# An antibody Fv against Azotobacter vinelandii rubredoxin

The starting design is an antibody Fv that sits mainly on the loops and strands of rubredoxin, a small iron-binding protein, here from Azotobacter vinelandii. All structures and binding effects are model predictions, and experiments might show otherwise.

Target: MSARFEGSYLGDATRLADDAVLECKICWQRYDPAEGDPVWQIPPGTPFAALPAHWRCPRCDGDREQFMVVDG

Starting design: VH: QVQLQQSGPRLVRPSQTLSLTCAISGDSVSNTDVSWSWIRQSPSRGLEWLGRTGYLYRWLNDYAVSVKSRITVNPDTSRNQFTLQLNSVTPEDTALYYCARLGFIKDEEPFGYWGQGTLVTVSS VL: QSALTQPASVSGSPGQSITISCTGTSSDVGYISSVSWYQQHPDKAPKVLLYDDSKRASGVSSRFSGSKSGNTASLTISGLQAEDQADYHCSSYGSGDSWVFGGGTKLTVL

Predicted complex (target, then binder):
Amino acid sequence: MSARFEGSYLGDATRLADDAVLECKICWQRYDPAEGDPVWQIPPGTPFAALPAHWRCPRCDGDREQFMVVDG
Amino acid sequence: QVQLQQSGPRLVRPSQTLSLTCAISGDSVSNTDVSWSWIRQSPSRGLEWLGRTGYLYRWLNDYAVSVKSRITVNPDTSRNQFTLQLNSVTPEDTALYYCARLGFIKDEEPFGYWGQGTLVTVSS
Amino acid sequence: QSALTQPASVSGSPGQSITISCTGTSSDVGYISSVSWYQQHPDKAPKVLLYDDSKRASGVSSRFSGSKSGNTASLTISGLQAEDQADYHCSSYGSGDSWVFGGGTKLTVL
């Protein structure tokens, strides 16, 4: 069983790999760079660190600092 | 109308397992837009969120650090309910226990629906 | 011991306005987190009044309003009425990866 929440960036996006997948702690919505975010018109291939500063969870509107890296 | 109806014993001996059930009507325990929580209230600690279960692409759980080693919250899709199990209780677990639906999708009310409450006493 | 700090009690007369504060860290109340407010009458479950800092829940009177400045959220009740006498709790998703509640404020209507 893989851990759901492993290794938070703690507000420092420079510590994230370009292909890191993150998950909202509130609603469990994932951000996968390979898919982007069609709600915010974020193209596939966009790393989490490259998201607009005002980006929020497309599902629950949670702040981007509510996301944590998912192992696996 | 969403309604949450609680059931379970009101007296539990120290070291035993506290078990409560919350039956849901007017919604599904597998509704992906919400999650299902247990919250307790005592004079010394006030309202205290304990944990939740919810379904997105699989069943998921979050538990408060203070009880994480002792708590399990499980869904039961066939009966449209969810349960609390709190192991190894002490008198400090004496409280009024509530189940509640946690909305987190945009424009959903957080903890918008609560059960009626069950006062659980942990005593010899 | 709550991560969210509320006054233990407040009081007001019918027709007045009162404000209840809820203070925490930037992660508990500030720009990262959304605050919700609950009214609880004796022997009743809490009832949601406000969420997302200032949005009123369904069926809640416009006499209830919310705001947030820095790390303090505020619930304001205008046109105070006898039935407003209750306990009020703030809540947010806190830095400890869990929902947290303030210690509660007992409102007395004199």

Binder residues carry H: or L: for the heavy or light chain and are numbered sequentially along each. Target residues have no prefix.

The heavy chain surrounds Trp28 with H:Ser35, H:Arg52, H:Leu56, H:Leu60 and H:Asp62, while H:Tyr57 hydrogen-bonds to Glu23 and Arg30. CDR-H1 and CDR-H3 converge on Arg59. The light chain covers Lys25, Ile26, Glu65 and Gln66.

## The patch around Cys27, Trp28 and Arg59

Step 1. The H:N61Q, H:F104V variant is predicted to gain affinity. H:Val104 rests against Cys27 as the phenylalanine did, and position H:61 makes no lasting contact in either form. The salt bridge from H:Asp33 to Arg59 disappears. A smaller side chain may fit more easily beside Cys27, but the contacts do not explain the gain. Both substitutions enter the running best.

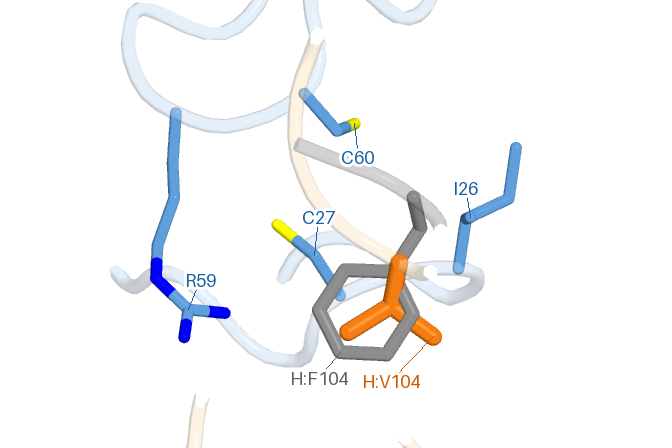
H:F104V beside Ile26, Cys27, Arg59 and Cys60, with the old side chain gray, the new one orange and target residues blue. Only one of the repeated predictions is pictured each time, with dashes for its possible hydrogen bonds; some don't hold up in repeat predictions, and the text doesn't count them.

Step 2. Together, H:L56F and L:Y93F leave the modelled affinity about the same. H:Phe56 takes over the leucine's packing against Trp28 and Arg59. L:Phe93 still covers Lys25, Ile26 and Gln66, which suggests that the ring matters more than the hydroxyl. The running best is unchanged.

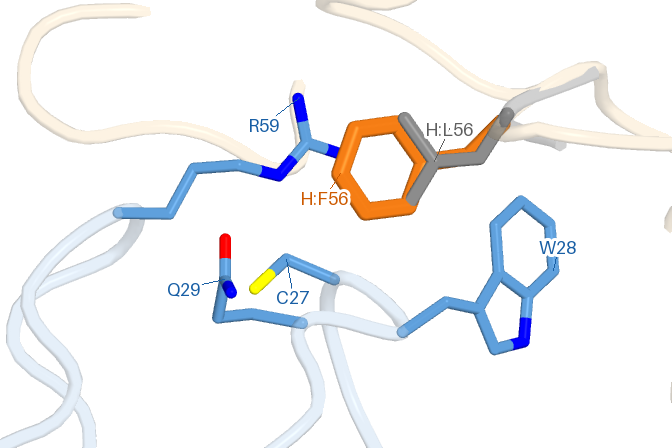
H:L56F with Cys27, Trp28, Gln29 and Arg59.

Step 3. For the H:T53V, H:Y55V, H:I105Y variant, predicted affinity declines sharply. Beforehand, H:Thr53 and H:Tyr55 only graze Trp28, and H:Ile105 lies against Arg59. The variant cannot be placed reliably, so there are no new contacts to interpret. Either a reshaped CDR-H2 or crowding near Arg59 could be responsible. All three are dropped.

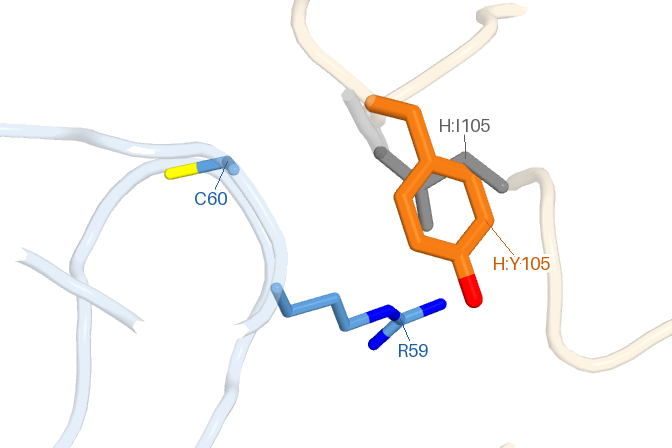
H:I105Y with Arg59 and Cys60.

Step 4. The combination of H:T32Y, H:L60M and H:K106V is computed to be roughly binding-neutral. Positions H:32 and H:106 hydrogen-bond to Arg59 through their backbones, which probably lets their side chains vary. H:Met60 stays on Trp28, and H:Val106 adds packing against Cys60 and Asp61, while H:Tyr57 trades its hydrogen-bond partners for Gln29. Nothing is carried forward.

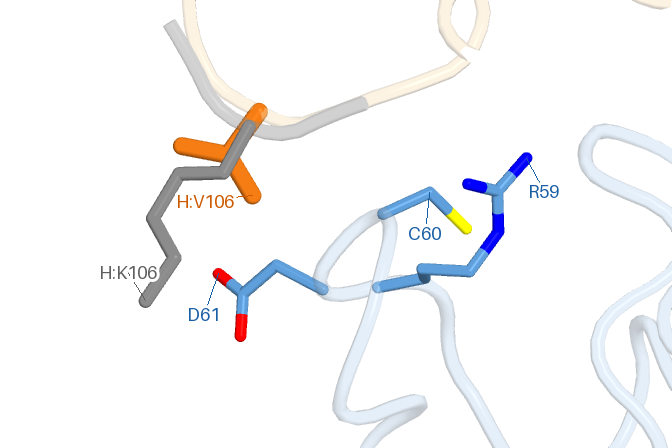
H:K106V with Arg59, Cys60 and Asp61.

Step 5. Summed up briefly, the prediction for H:V104F with L:I32L is far worse. The restored phenylalanine still meets Cys27, but H:Lys106 loses its backbone hydrogen bond to Arg59. Where L:Ile32 lies along Asp63, Glu65 and Gln66, leucine only brushes Gln66. The isomers branch at different carbons, so shape may matter here, though the two substitutions cannot be separated. Neither is kept.

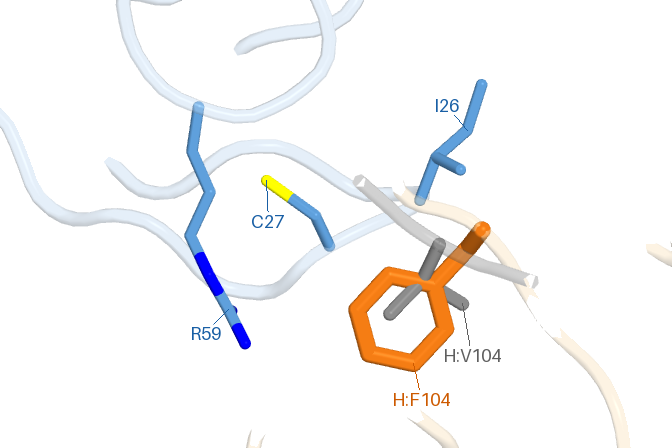
H:V104F with Ile26, Cys27 and Arg59.

Step 6. The H:L56F, H:L60Q, H:I105L variant is expected to lose a little affinity. Each new side chain keeps its predecessor's partners: Trp28 and Arg59 for H:Phe56, Trp28 for H:Gln60, and Arg59 for H:Leu105. Nearby, H:Tyr57 loses its hydrogen bonds and H:Asp62 stops packing against Trp28, but no contact clearly accounts for the small decline. The running best stands.

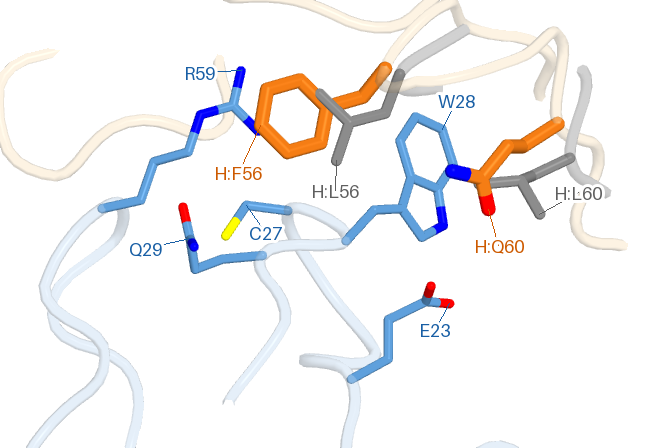
H:L56F and H:L60Q with Glu23, Cys27, Trp28, Gln29 and Arg59.

Step 7. Making H:L60R, H:V104F and L:Y93F together does not appreciably alter predicted affinity. H:Arg60 keeps the leucine's contact with Trp28 and adds a salt bridge to Glu23, although it also approaches the positive Arg30. H:Phe104 reaches Ile26 as well as Cys27, and L:Phe93 packs as the tyrosine did. H:Tyr57 lets go of Glu23 and Arg30, so gains and losses may cancel. The set is not adopted.

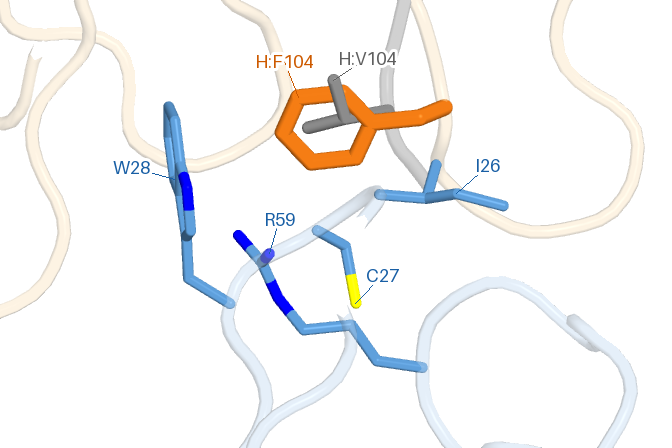
H:V104F with Ile26, Cys27, Trp28 and Arg59.

## The light chain and the acidic edge at Asp63 and Glu65

Step 8. For the H:I105Q, L:I32Y, L:S33Y variant, computed affinity declines. H:Gln105 remains against Arg59. L:Tyr32 keeps Glu65 and reaches Leu10, but gives up the isoleucine's contacts with Asp63 and Gln66. L:Tyr33 settles on Gln66, which the serine hardly reached. Adjacent aromatic rings may fit this edge less well than the compact original pair. The variant is set aside.

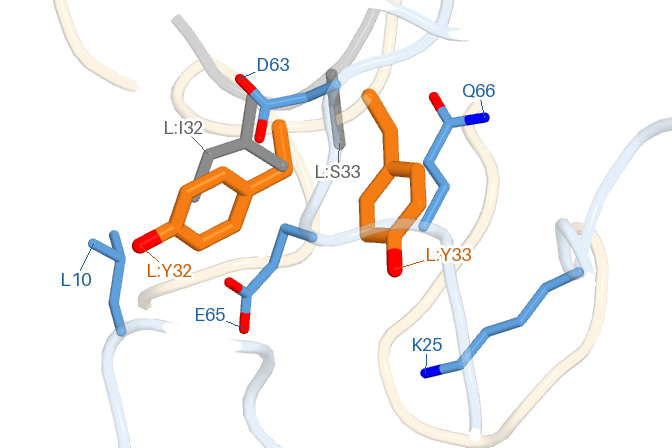
L:I32Y and L:S33Y with Leu10, Lys25, Asp63, Glu65 and Gln66.

Step 9. H:L56R with L:Y31R is about binding-neutral in the model. L:Tyr31 makes only glancing contact in the running best, whereas L:Arg31 forms salt bridges with Asp63 and Glu65. H:Arg56 stays on Trp28 and hydrogen-bonds to the Cys27 backbone, but replaces packing against Arg59 with a close approach of like charges. That repulsion may offset the new charge pairing. Neither substitution is retained.

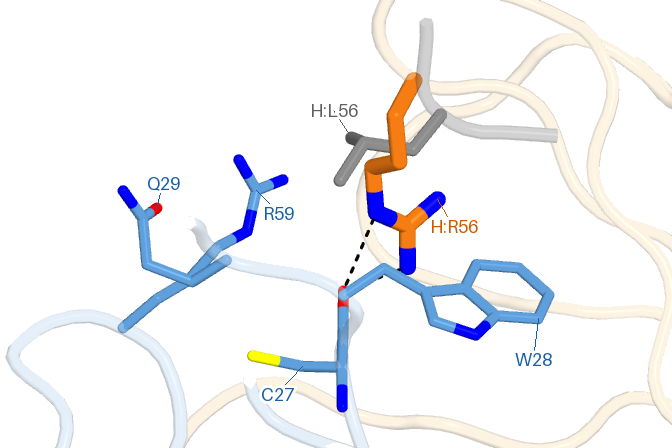
H:L56R with Cys27, Trp28, Gln29 and Arg59.

Step 10. In short, H:L56I with L:S33Q and L:D97F is predicted to be much worse. H:Ile56 packs as leucine did, and L:Gln33 gains hydrogen bonds to Asp63 and Gln66. L:Phe97 touches Arg4, Gly7, Lys25 and Met68, but cannot reproduce the aspartate's salt bridge to Lys25. The pose shifts, and H:Asp62 loses its hydrogen bond to Trp28. The added contacts seem a poor exchange for those polar anchors, and the running best stays.

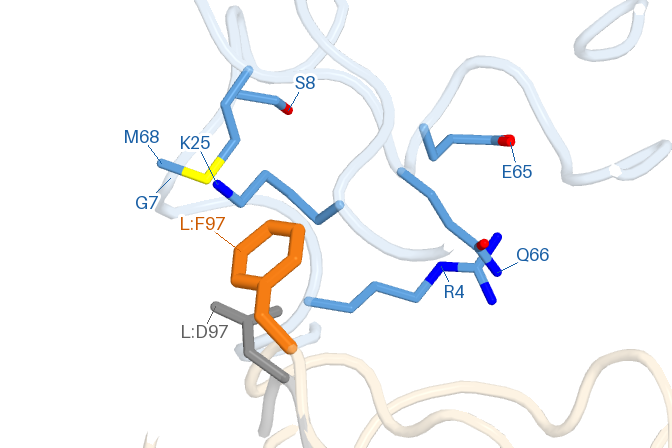
L:D97F with Arg4, Gly7, Ser8, Lys25, Glu65, Gln66 and Met68.

Step 11. The H:L60Y, L:I32H variant is predicted to lose affinity. H:Tyr60 still meets Trp28, but H:Ser35 and H:Arg52 no longer pack there, perhaps because the larger ring disturbs the pocket. L:His32 stays against Asp63 and Glu65 and hydrogen-bonds to the former, while losing Gln66. Either change could carry the cost, and both are discarded.

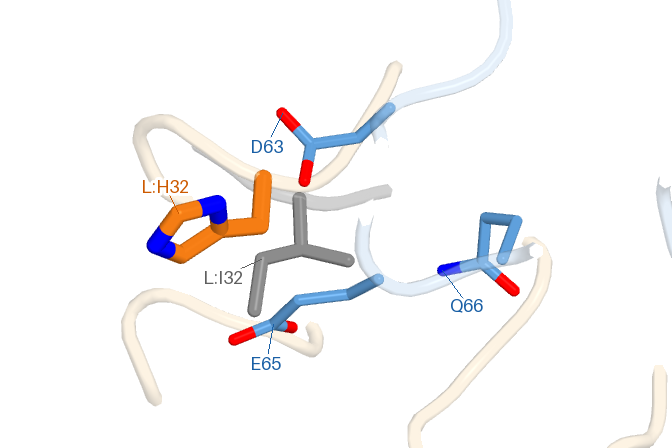
L:I32H with Asp63, Glu65 and Gln66.

## The Trp28 pocket and its flanks

Step 12. Combining H:G54V, H:Y57L and L:Y31R greatly decreases the expected affinity. No dependable pose emerges, so any explanation is tentative. H:Gly54 sits at the fringe of Trp28, where valine might strain the loop, and leucine lacks the hydroxyl that H:Tyr57 can offer Glu23 and Arg30. Those hydrogen bonds also vanish in steps 4 and 7 without a net penalty, so their loss alone is an unlikely cause. Nothing is kept.

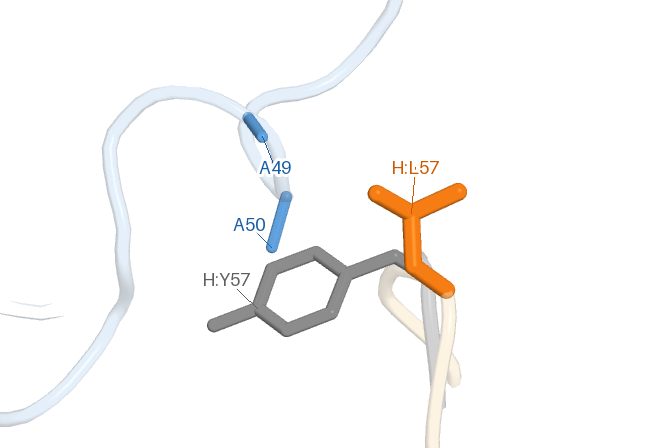
H:Y57L with Ala49 and Ala50, showing the old binder laid onto the new pose.

Step 13. For the H:L60Q, H:V104F variant, modelled affinity declines. H:Gln60 remains on Trp28, and H:Phe104 touches Trp28 in addition to Cys27. As in step 6, H:Tyr57 loses its original hydrogen bonds and H:Asp62 its packing. Glutamine may be a poor compromise, less hydrophobic than leucine yet unable to form a salt bridge, though the phenylalanine could also contribute. The running best is unchanged.

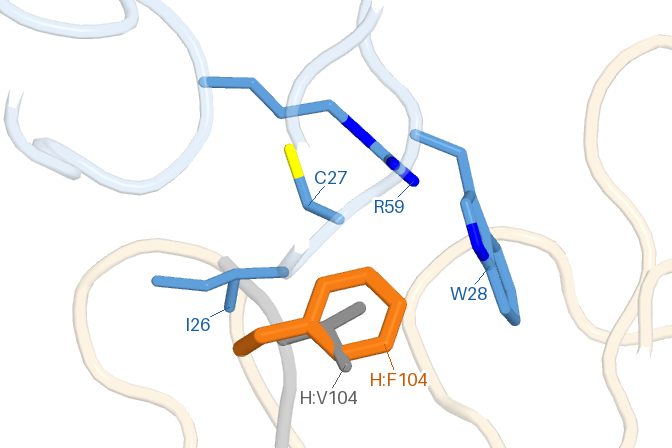
H:V104F beside Ile26, Cys27, Trp28 and Arg59.

Step 14. The set H:L60R, H:V104L and L:Y31R is a slight predicted gain for binding. H:Arg60 lies against Trp28 and pairs with Glu23 as H:Tyr57 releases it, though Arg30 is again close. H:Leu104 extends the valine's Cys27 contact to Trp28. L:Arg31 turns a marginal contact into salt bridges with Asp63 and Glu65, and the H:Asp33 bridge to Arg59 returns. Each arginine has already appeared in a neutral variant, so the gain may come from their combination or from the leucine. All three join the running best.

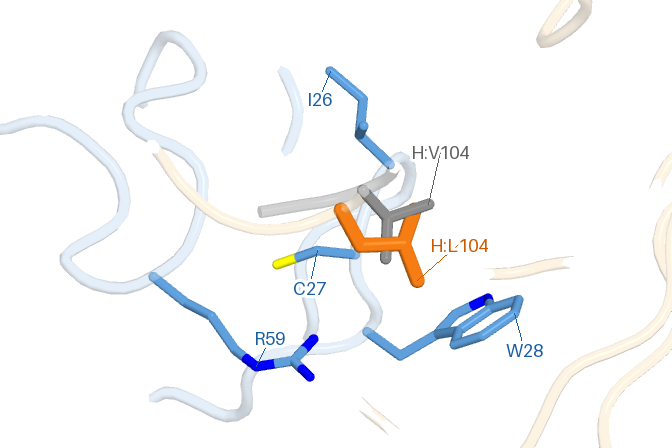
H:V104L with Ile26, Cys27, Trp28 and Arg59.

Step 15. Put briefly, the prediction for H:L56F, H:E108R and L:Y93F is slightly better. H:Phe56 keeps Trp28 and Arg59, and L:Phe93 keeps Lys25, Ile26 and Gln66. Position H:108 has no stable target contact before or after. The two phenylalanines are neutral on the earlier background of step 2, so the charge reversal may help at a distance against this acidic target, but the contacts do not settle it. This variant becomes the running best.

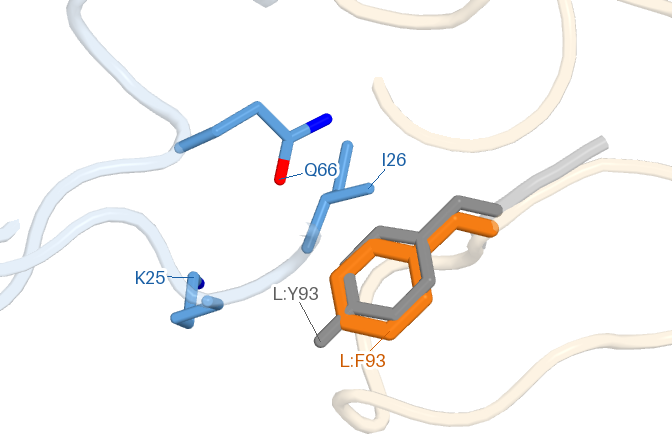
L:Y93F with Lys25, Ile26 and Gln66.

Step 16. The H:F56Y, H:L104N, L:I32L variant will probably lose affinity, according to the model. H:Tyr56 preserves the ring's packing and adds a hydrogen bond to Gln29, and L:Leu32 this time keeps the isoleucine's contacts. H:Asn104 holds Cys27 but loses Trp28, and a polar amide may suit that nonpolar surface poorly. None is carried forward.

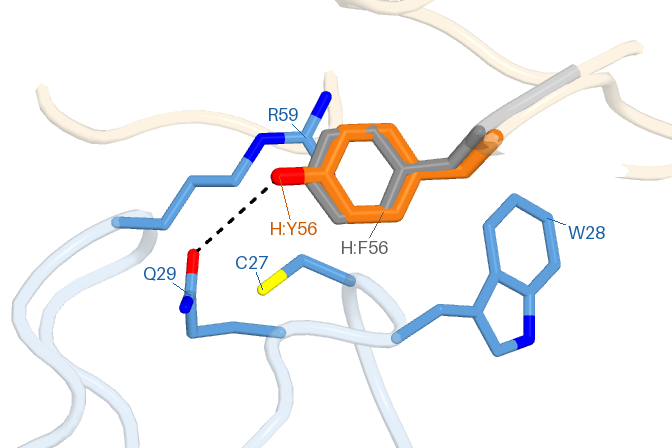
H:F56Y with Cys27, Trp28, Gln29 and Arg59.

## The whole interface

The overall best is the design from step 15, which carries H:L56F, H:L60R, H:N61Q, H:F104L, H:E108R, L:Y31R and L:Y93F relative to the start. Its interface is modelled with confidence, and it is predicted to bind far better than the starting design.

Final design: VH: QVQLQQSGPRLVRPSQTLSLTCAISGDSVSNTDVSWSWIRQSPSRGLEWLGRTGYFYRWRQDYAVSVKSRITVNPDTSRNQFTLQLNSVTPEDTALYYCARLGLIKDREPFGYWGQGTLVTVSS VL: QSALTQPASVSGSPGQSITISCTGTSSDVGRISSVSWYQQHPDKAPKVLLYDDSKRASGVSSRFSGSKSGNTASLTISGLQAEDQADYHCSSFGSGDSWVFGGGTKLTVL

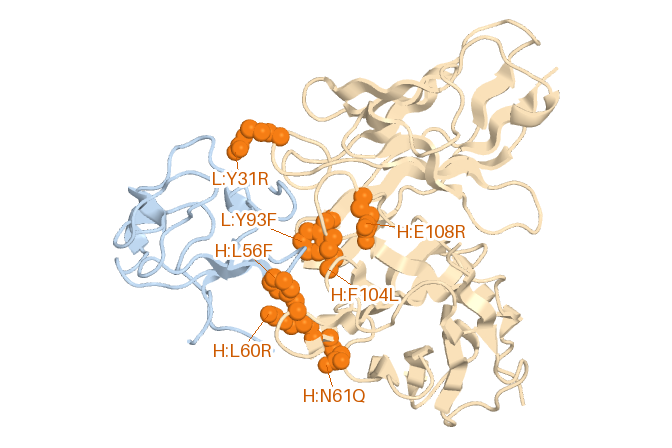
The whole final complex, with the target pale blue, the binder pale orange and side chains that differ from the start as orange spheres.

The predictions favor a binder that packs closely around Cys27 and Trp28 and matches the charges on either side. In the center, that means phenylalanine or leucine at H:56 and a moderate aliphatic side chain, leucine or valine, at H:104. H:Arg52 and H:Asp62 supply hydrogen bonds, though neither is varied. Arg59 is held by H:Asp33, H:Ile105 and the backbones of H:32 and H:106, while an aromatic ring at L:93 covers Lys25, Ile26 and Gln66.

Around that center, the favored arrangement has arginine at H:60 facing Glu23, arginine at L:31 facing Asp63 and Glu65, and aspartate at L:97 facing Lys25. Isoleucine is preferred at L:32, where every replacement belongs to a variant predicted, with varying certainty, to bind less well.

The predictions argue against glutamine or tyrosine at H:60, trading the Lys25 salt bridge for bulk, and the combinations that put valine into H:53 to H:55. Because the substitutions all come in groups, these preferences are inferences about individual positions. Overall, preserving the pose and pairing its charges is favored over simply adding contacts.